Substitutions in a Minibinder Directed at an Actinomycete Transposase

The target was a transposase from Actinomycetes, possibly a single domain of it: MLAGVDDYDGVAYANMVFGEIDWGEVGEHNPATRAARKGTTEQNVHTEWATEACQDPRRWVRSAESRSGMTVKVTGWSASAGFLVTVVLAPKARPPGERWWGATAWKAKAAENKRYREG

The starting design was a 67-residue minibinder: SEEEEELEETILNLLTIAYQMAKEAGLGKKGAYKIFMQLVKEIGIPVSDKRAKKYFEKFWKEFGANQ

Here is the predicted structure of the unmutated complex.
Amino acid sequence: MLAGVDDYDGVAYANMVFGEIDWGEVGEHNPATRAARKGTTEQNVHTEWATEACQDPRRWVRSAESRSGMTVKVTGWSASAGFLVTVVLAPKARPPGERWWGATAWKAKAAENKRYREG
Amino acid sequence: SEEEEELEETILNLLTIAYQMAKEAGLGKKGAYKIFMQLVKEIGIPVSDKRAKKYFEKFWKEFGANQ
């Protein structure tokens, strides 16, 4: 029931490789409809932007939930978007390999921006 | 509340993952539900089985009917 502070199943968050992200129809839908779902001031995000953020050499990878290592968050730069994007992913294998499920994404929030810049 | 919104977002993420896992495995509604409930239990989401089922049914109504 516990993810390590700096790793997931023995794979350090900083060393994770996001070689293939499988978004599917729902994973593409959720980030693209964020404004309709959460409020018109929210930024909709294309999954291509989320995929770019995952490839940022300076990305910040961490557990998405404090109580589990099932999902990870990645905050990184998307050149196509022109802003930082936070992405929620789940590994297809345990321990994590290069293949992932994409769950959702959003324009990085103020706290995420601050942490990224400080890292 | 902010805590309730975070919980609902986490649940939506798990539903999304369970849906895709079930689809890749060639499973239908019952399979997707089983995967979702396993994820909820493994993560320790503070939601009753009854409430989790309600979230699943709402999700399935929106996305699963096109399967």

All structures and binding changes reported here were predicted by computation, and none was observed experimentally.

1. In our computational screen, E9I with I17M was predicted to weaken binding greatly relative to the starting design, the first running best. Both sites lay in binder helix 1, where E9 had formed salt bridges with target R34 and K38, and I17 had packed against target A90 and A103. The mutant could not be placed reliably on the target. Isoleucine cannot pair with basic residues, and methionine is longer and more flexible than isoleucine, so either substitution might have contributed.

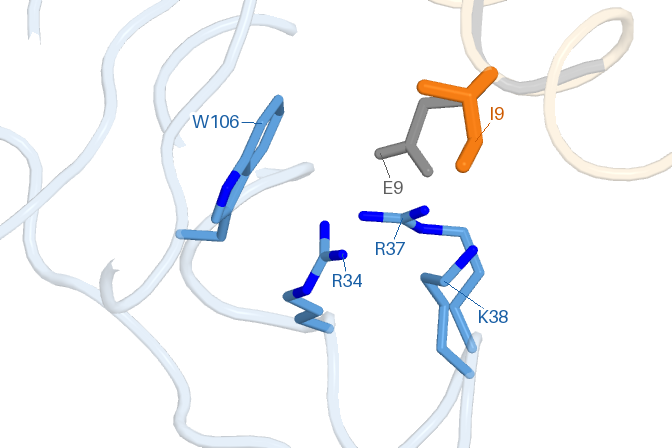
E9I laid onto the earlier design's pose near target R34, R37, K38 and W106, with the old side chain in gray, the new one in orange and target residues in blue. Each close-up shows one of several predicted models, with close polar atoms joined by dashes; a bond that most other predictions lack is treated as absent in the text.

2. Compared with the running best, Y19E was predicted to bind far worse. Y19, in binder helix 1, had rested against V26 on a target helix, and the mutant had no dependable bound structure. A carboxylate is probably a poor replacement for an aromatic ring as cover for a nonpolar valine.

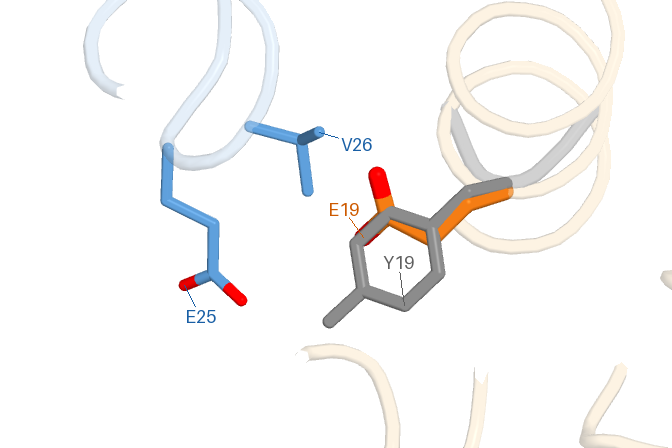
Y19E overlaid on the earlier pose, beside target E25 and V26.

3. The model suggested that E9L left affinity for the target much lower than before. Leucine could not make the salt bridges from binder position 9 to target R34 and K38, and no convincing complex emerged. Because this substitution stood alone, it showed that replacing E9 was enough to unsettle the prediction, presumably by leaving that basic patch without an acidic partner.

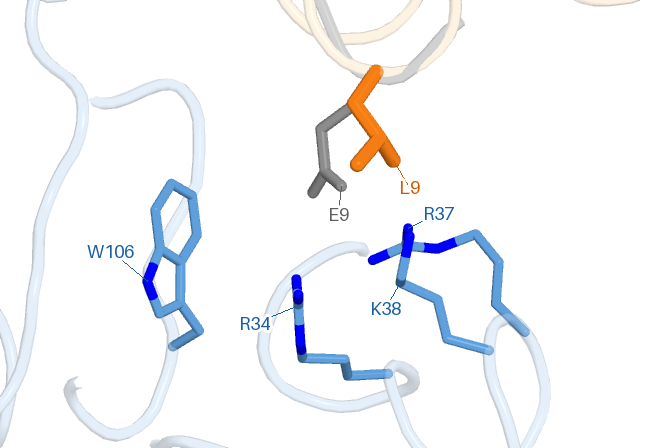
E9L overlaid on the earlier pose, facing target R34, R37, K38 and W106.

4. In the screen, I17L with F59L was predicted to weaken binding severely. Binder I17 had lain against target A90 and A103, while F59, in binder helix 3, had packed on target V26. The mutant's position on the target was uncertain. Both substitutions preserved hydrophobicity, which suggested a problem of size or shape, although this mutant could not show at which site.

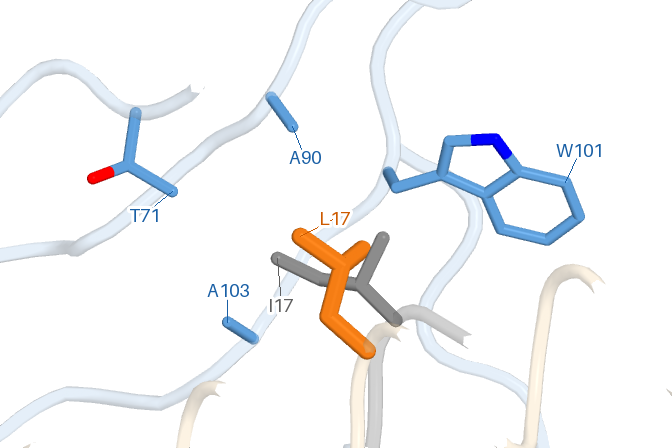
I17L among target T71, A90, W101 and A103.

5. Mutant Y19D was computed to be far worse than the running best. As with glutamate, the ring that had covered target V26 was gone and no reliable complex was obtained. The shared result suggested that binder position 19 needed nonpolar bulk, or tolerated negative charge poorly with target E25 nearby, or both.

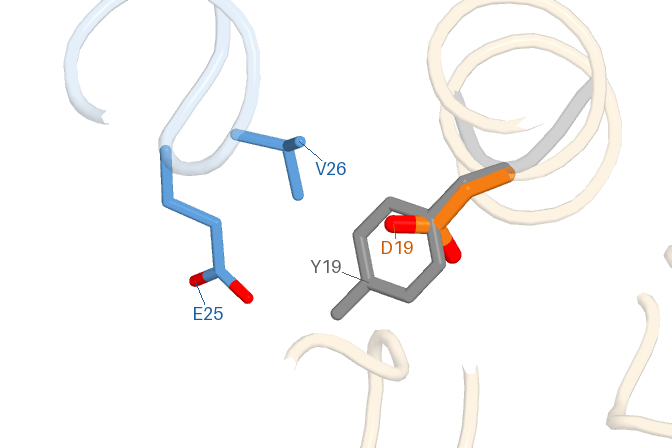
Y19D overlaid on the earlier pose, next to target E25 and V26.

6. According to the model, F59K left affinity far below that of the running best. Lysine replaced the binder phenyl ring that had met target V26, and the binding mode was no longer well defined. Together with mutant 4, this pointed to a need for a large hydrophobic side chain here, whether to contact the valine or to support the binder's own fold.

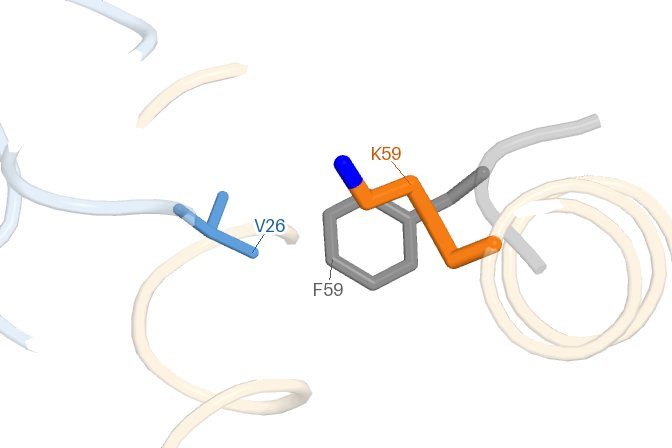
F59K overlaid on the earlier pose, with target V26.

7. In our screen, I17L with E42V was predicted to leave binding about unchanged, and neither was retained. Binder L17 kept the packing on target A90 and A103 and also reached W101. In binder helix 2, V42 gave up the glutamate's salt bridge with target R94 and packed on M70 instead, while binder T16 lost its hydrogen bond to target N30. Gains and losses may have cancelled. Leucine was tolerable at position 17 in this setting, making F59L the likelier cause of the decline in mutant 4.

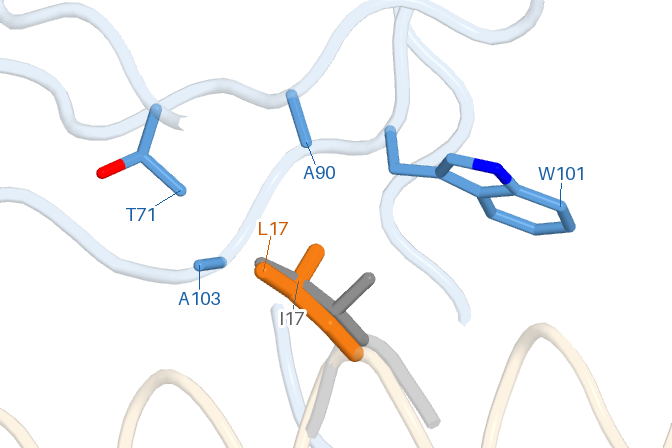
I17L surrounded by target T71, A90, W101 and A103.

8. Against the running best, the mutant carrying E9N and L12A was predicted to be far worse. It gave no trustworthy bound arrangement. Binder L12 had only grazed target N30 and R37, whereas E9 had paired with target R34 and K38. The substitutions were not separated, but the result agreed with mutants 1 and 3: a neutral side chain, even a polar one, seemed unable to stand in for the glutamate.

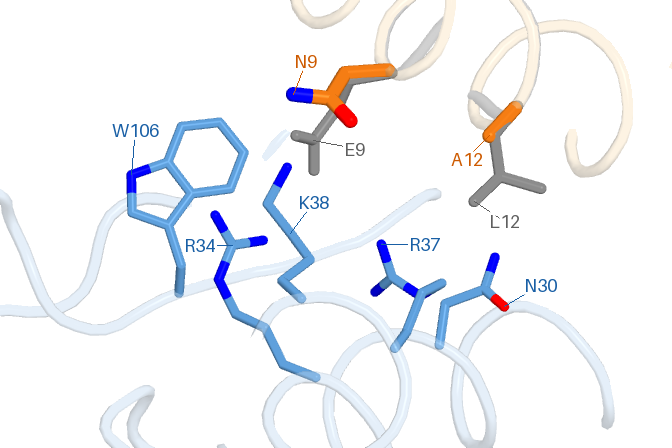
E9N and L12A overlaid on the earlier pose, near target N30, R34, R37, K38 and W106.

9. The model suggested that L14E left affinity higher than before, and this mutant became the running best. L14, in binder helix 1, had made no persistent contact with the target. E14 formed hydrogen bonds with S66 and S68 in a target loop and packed on M70. Serine hydroxyls are good donors for a carboxylate, which probably explained the gain. The interface also shifted: binder E6 paired with target K73, binder T10 met target S66, and binder I17 reached target W101. In exchange, binder T16 left target A103, binder Q20 lost its hydrogen bond to the backbone of target W23, and binder E24 lost its salt bridge with target K92.

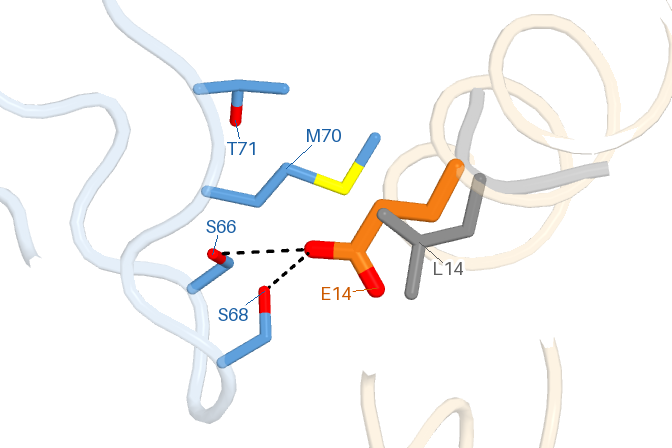
L14E beside target S66, S68, M70 and T71.

10. In the computational screen, T16S was predicted to weaken binding relative to the new running best. T16, in binder helix 1, had packed on target V26 and hydrogen-bonded to target N30. Serine kept the packing but not the bond. Binder L12 also left target R37, and a new hydrogen bond from binder E62 to target H29 did not compensate. Threonine's methyl group may have helped to fill the site and orient the hydroxyl.

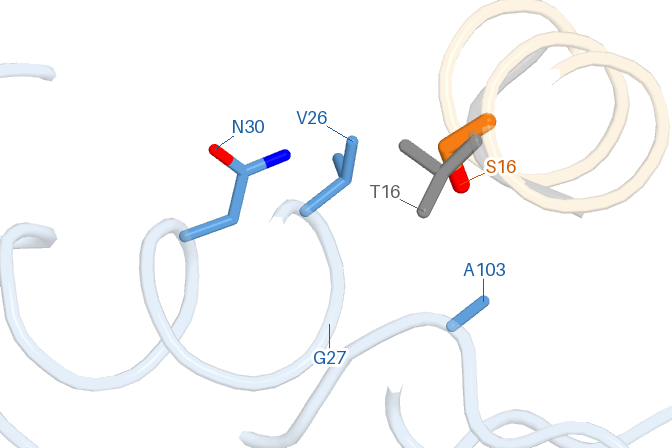
T16S with target V26, G27, N30 and A103.

11. The mutant combining N13D and Q20N was computed to bind far worse than the running best. Binder D13 still packed on target V88 and A103. Binder N20 stayed on target W101 and gained a hydrogen bond to the backbone of W23. Elsewhere, the binder lost the salt bridge from E9 to target R34, the packing of L12 on target R37 and the hydrogen bond from T16 to target N30. Placing a charge against nonpolar strand residues may have been costly, but neither substitution was tested alone.

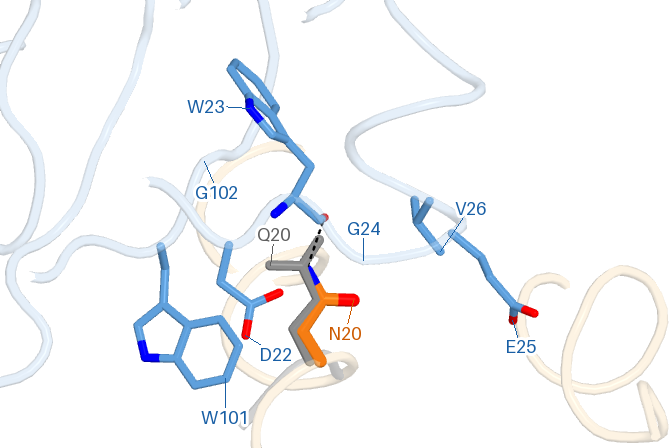
Q20N near target D22, W23, G24, V26 and W101.

12. The model indicated that T16Y left affinity much lower than before. Binder Y16 still packed on target V26 and hydrogen-bonded to N30, against which it now packed as well. However, binder F59 lost contact with target V26, and binder L12 with target R37. The large ring probably crowded its neighbours. Since serine had also fared worse, the site appeared to suit threonine's size and shape, with a hydroxyl alone being insufficient.

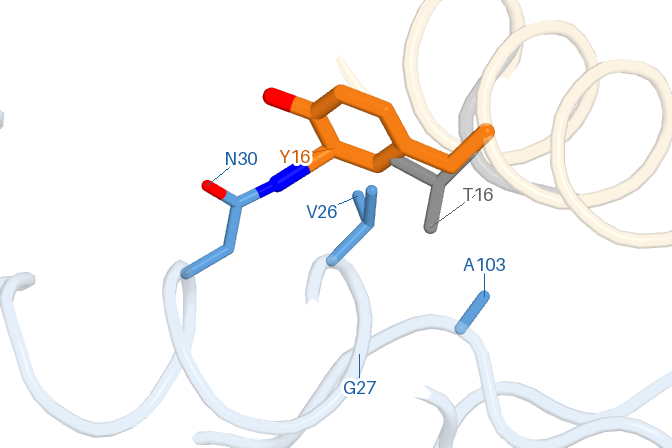
T16Y among target V26, G27, N30 and A103.

13. In our screen, I17Y with Q67H was predicted to weaken binding sharply. The mutant could not be positioned with any certainty. Binder I17 had been nested among target M70, A90, W101 and A103, whereas the binder's terminal Q67 had made no lasting contact. The tyrosine was therefore the more plausible cause, perhaps being too bulky and polar for this hydrophobic site, although it was not isolated.

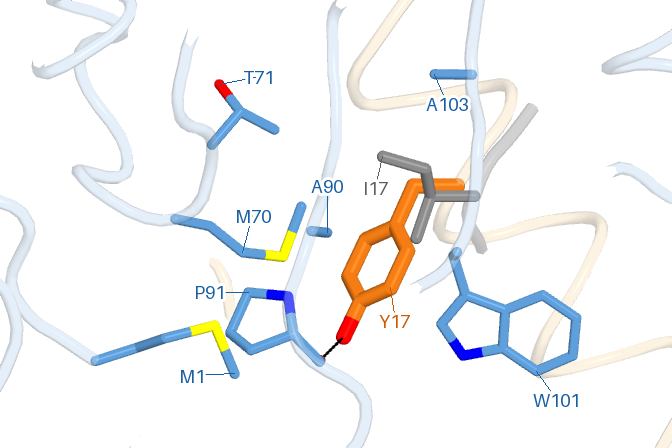
I17Y near target M70, T71, A90, W101 and A103.

14. Mutant E24Y was predicted to be roughly equivalent to the running best and was not kept. E24, in binder helix 1, had packed on target W101 while lying close to the like charge of target D22. Tyrosine removed that pairing and kept the packing, and binder F59 gained contact with target H29. The apparent repulsion seemed to have cost little, possibly because water screened it.

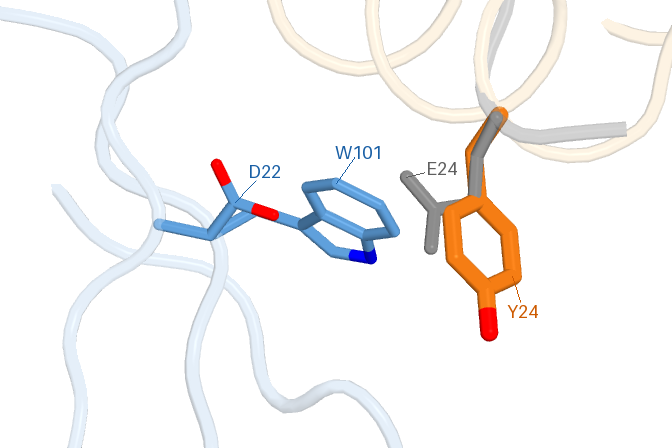
E24Y beside target D22 and W101.

15. The model suggested that Q20E left affinity lower than that of the running best. Binder E20 kept the glutamine's packing on target W101 and added contact with G24 and a hydrogen bond to the backbone of E25. Binder L12 also gained packing on target N30. These additions did not explain the decline. One possibility was that the new negative charge sat unfavorably near the acidic target residues D22 and E25.

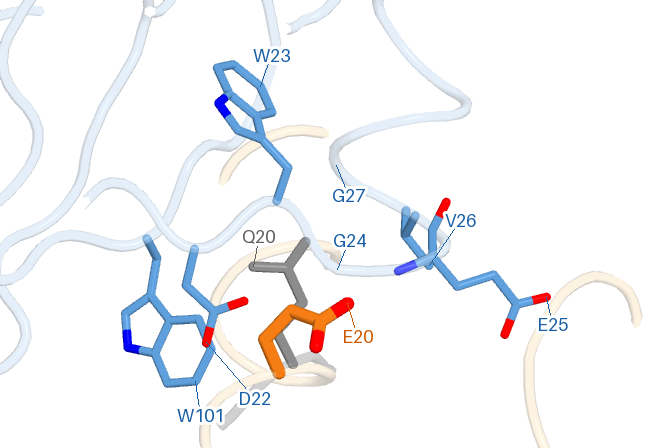
Q20E near target D22, W23, G24, E25 and W101.

16. In the screen, E6R with E24D was predicted to leave binding essentially unchanged, so the running best stood. In binder helix 1, R6 lost the glutamate's salt bridge with target K73 and found no stable partner. Binder D24 still packed on target W101 without the close approach to D22, and binder L12 lost contact with target R37. Unless the effects offset each other, the K73 salt bridge mattered little and position 24 was again permissive.

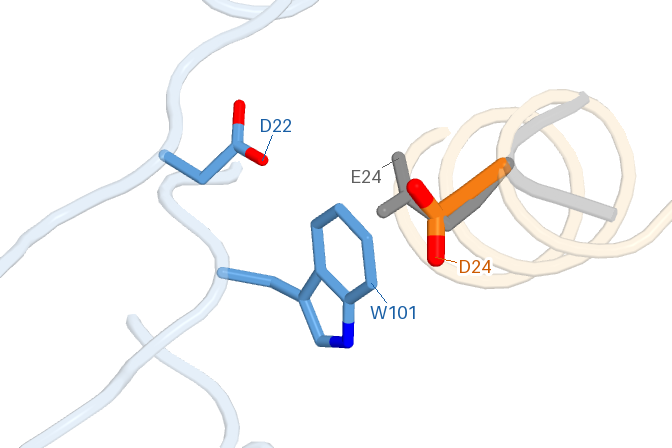
E24D with target D22 and W101.

17. Relative to the running best, N66Y was computed to bind about equally well and was not carried forward. N66, in the binder's C-terminal tail, had only brushed target E25, and the tyrosine made no sustained contact. Binder F59 gained packing on target H29, while binder L12 lost it on target R37. The tail probably lay too far outside the interface for a larger side chain to help.

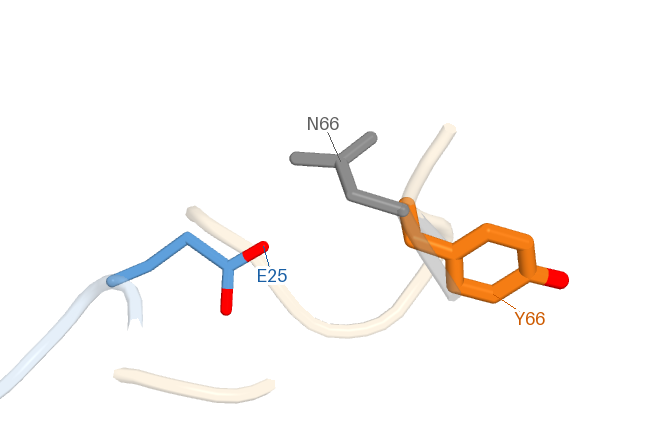
N66Y near target E25.

18. The model suggested that Q20S with I43N left affinity higher than before, and both substitutions entered the running best. Binder S20 packed on target W101 as glutamine had, and N43, in binder helix 2, packed on target M70 as isoleucine had. Binder T16 regained contact with target A103, while binder E6 lost its salt bridge with target K73. A small, neutral residue at position 20 may have let helix 1 settle closer to the target strand. The contacts changed little, however, and neither substitution could be credited separately.

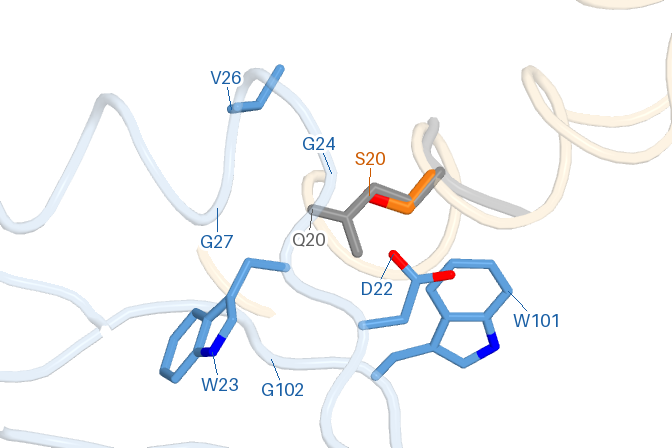
Q20S near target D22, W23, G24, V26 and W101.

19. In our computational screen, S1Q with L12K was predicted to weaken binding, and both were discarded. Neither binder position made steady contact with the target before or after substitution. Binder E9 lost its salt bridge with target R34, although binder E6 paired again with target K73 and binder N43 gained a hydrogen bond to target R94. A lysine near the target's basic patch might have been repelled or competed for E9, but its effect was not separated from that of S1Q.

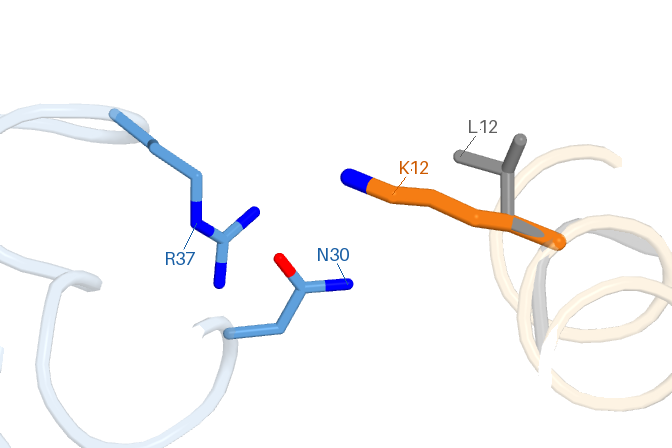
L12K near target N30 and R37.

The best design overall was mutant 18, which carried L14E, Q20S and I43N. It had a confidently modelled interface and was predicted to bind far better than the starting design.

Its sequence was: SEEEEELEETILNELTIAYSMAKEAGLGKKGAYKIFMQLVKENGIPVSDKRAKKYFEKFWKEFGANQ

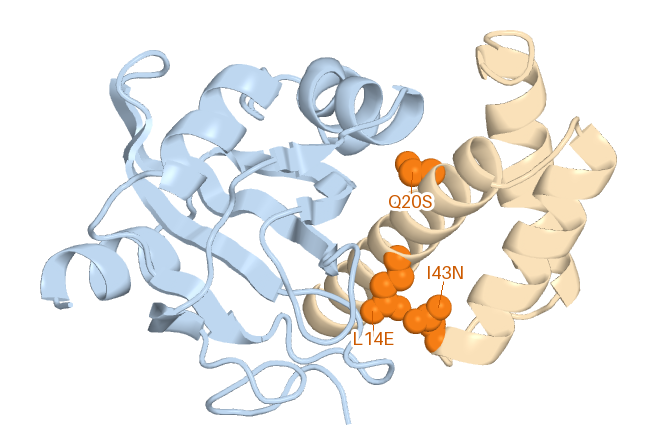
The final complex, with the target in pale blue, the binder in pale orange and the side chains that differ from the start as orange spheres.

Taken together, the predictions favored a binder whose first helix matched several distinct patches on the target. The polar anchors were glutamate at binder position 9, opposite target R34 and K38, and glutamate at binder position 14, opposite target S66 and S68. The nonpolar surface formed by target M70, A90, W101 and A103 suited a branched aliphatic residue at binder position 17, with binder N13 alongside on target V88 and A103, and binder M21 on target W101. Target V26 was best covered by threonine at binder position 16 and the aromatic rings of binder Y19, F59 and F63. Serine at binder position 20, on target W101, and asparagine at 43, on target M70, were favored as a pair, while binder positions 24 and 66 tolerated the substitutions tried.

The predictions argued against neutralizing binder position 9, putting charged residues in place of the rings at 19 and 59, shrinking or enlarging the threonine at 16, and placing glutamate at 20. Less certainly, because each came with another substitution, they disfavored lysine at binder position 12, aspartate at 13, tyrosine at 17 and leucine at 59.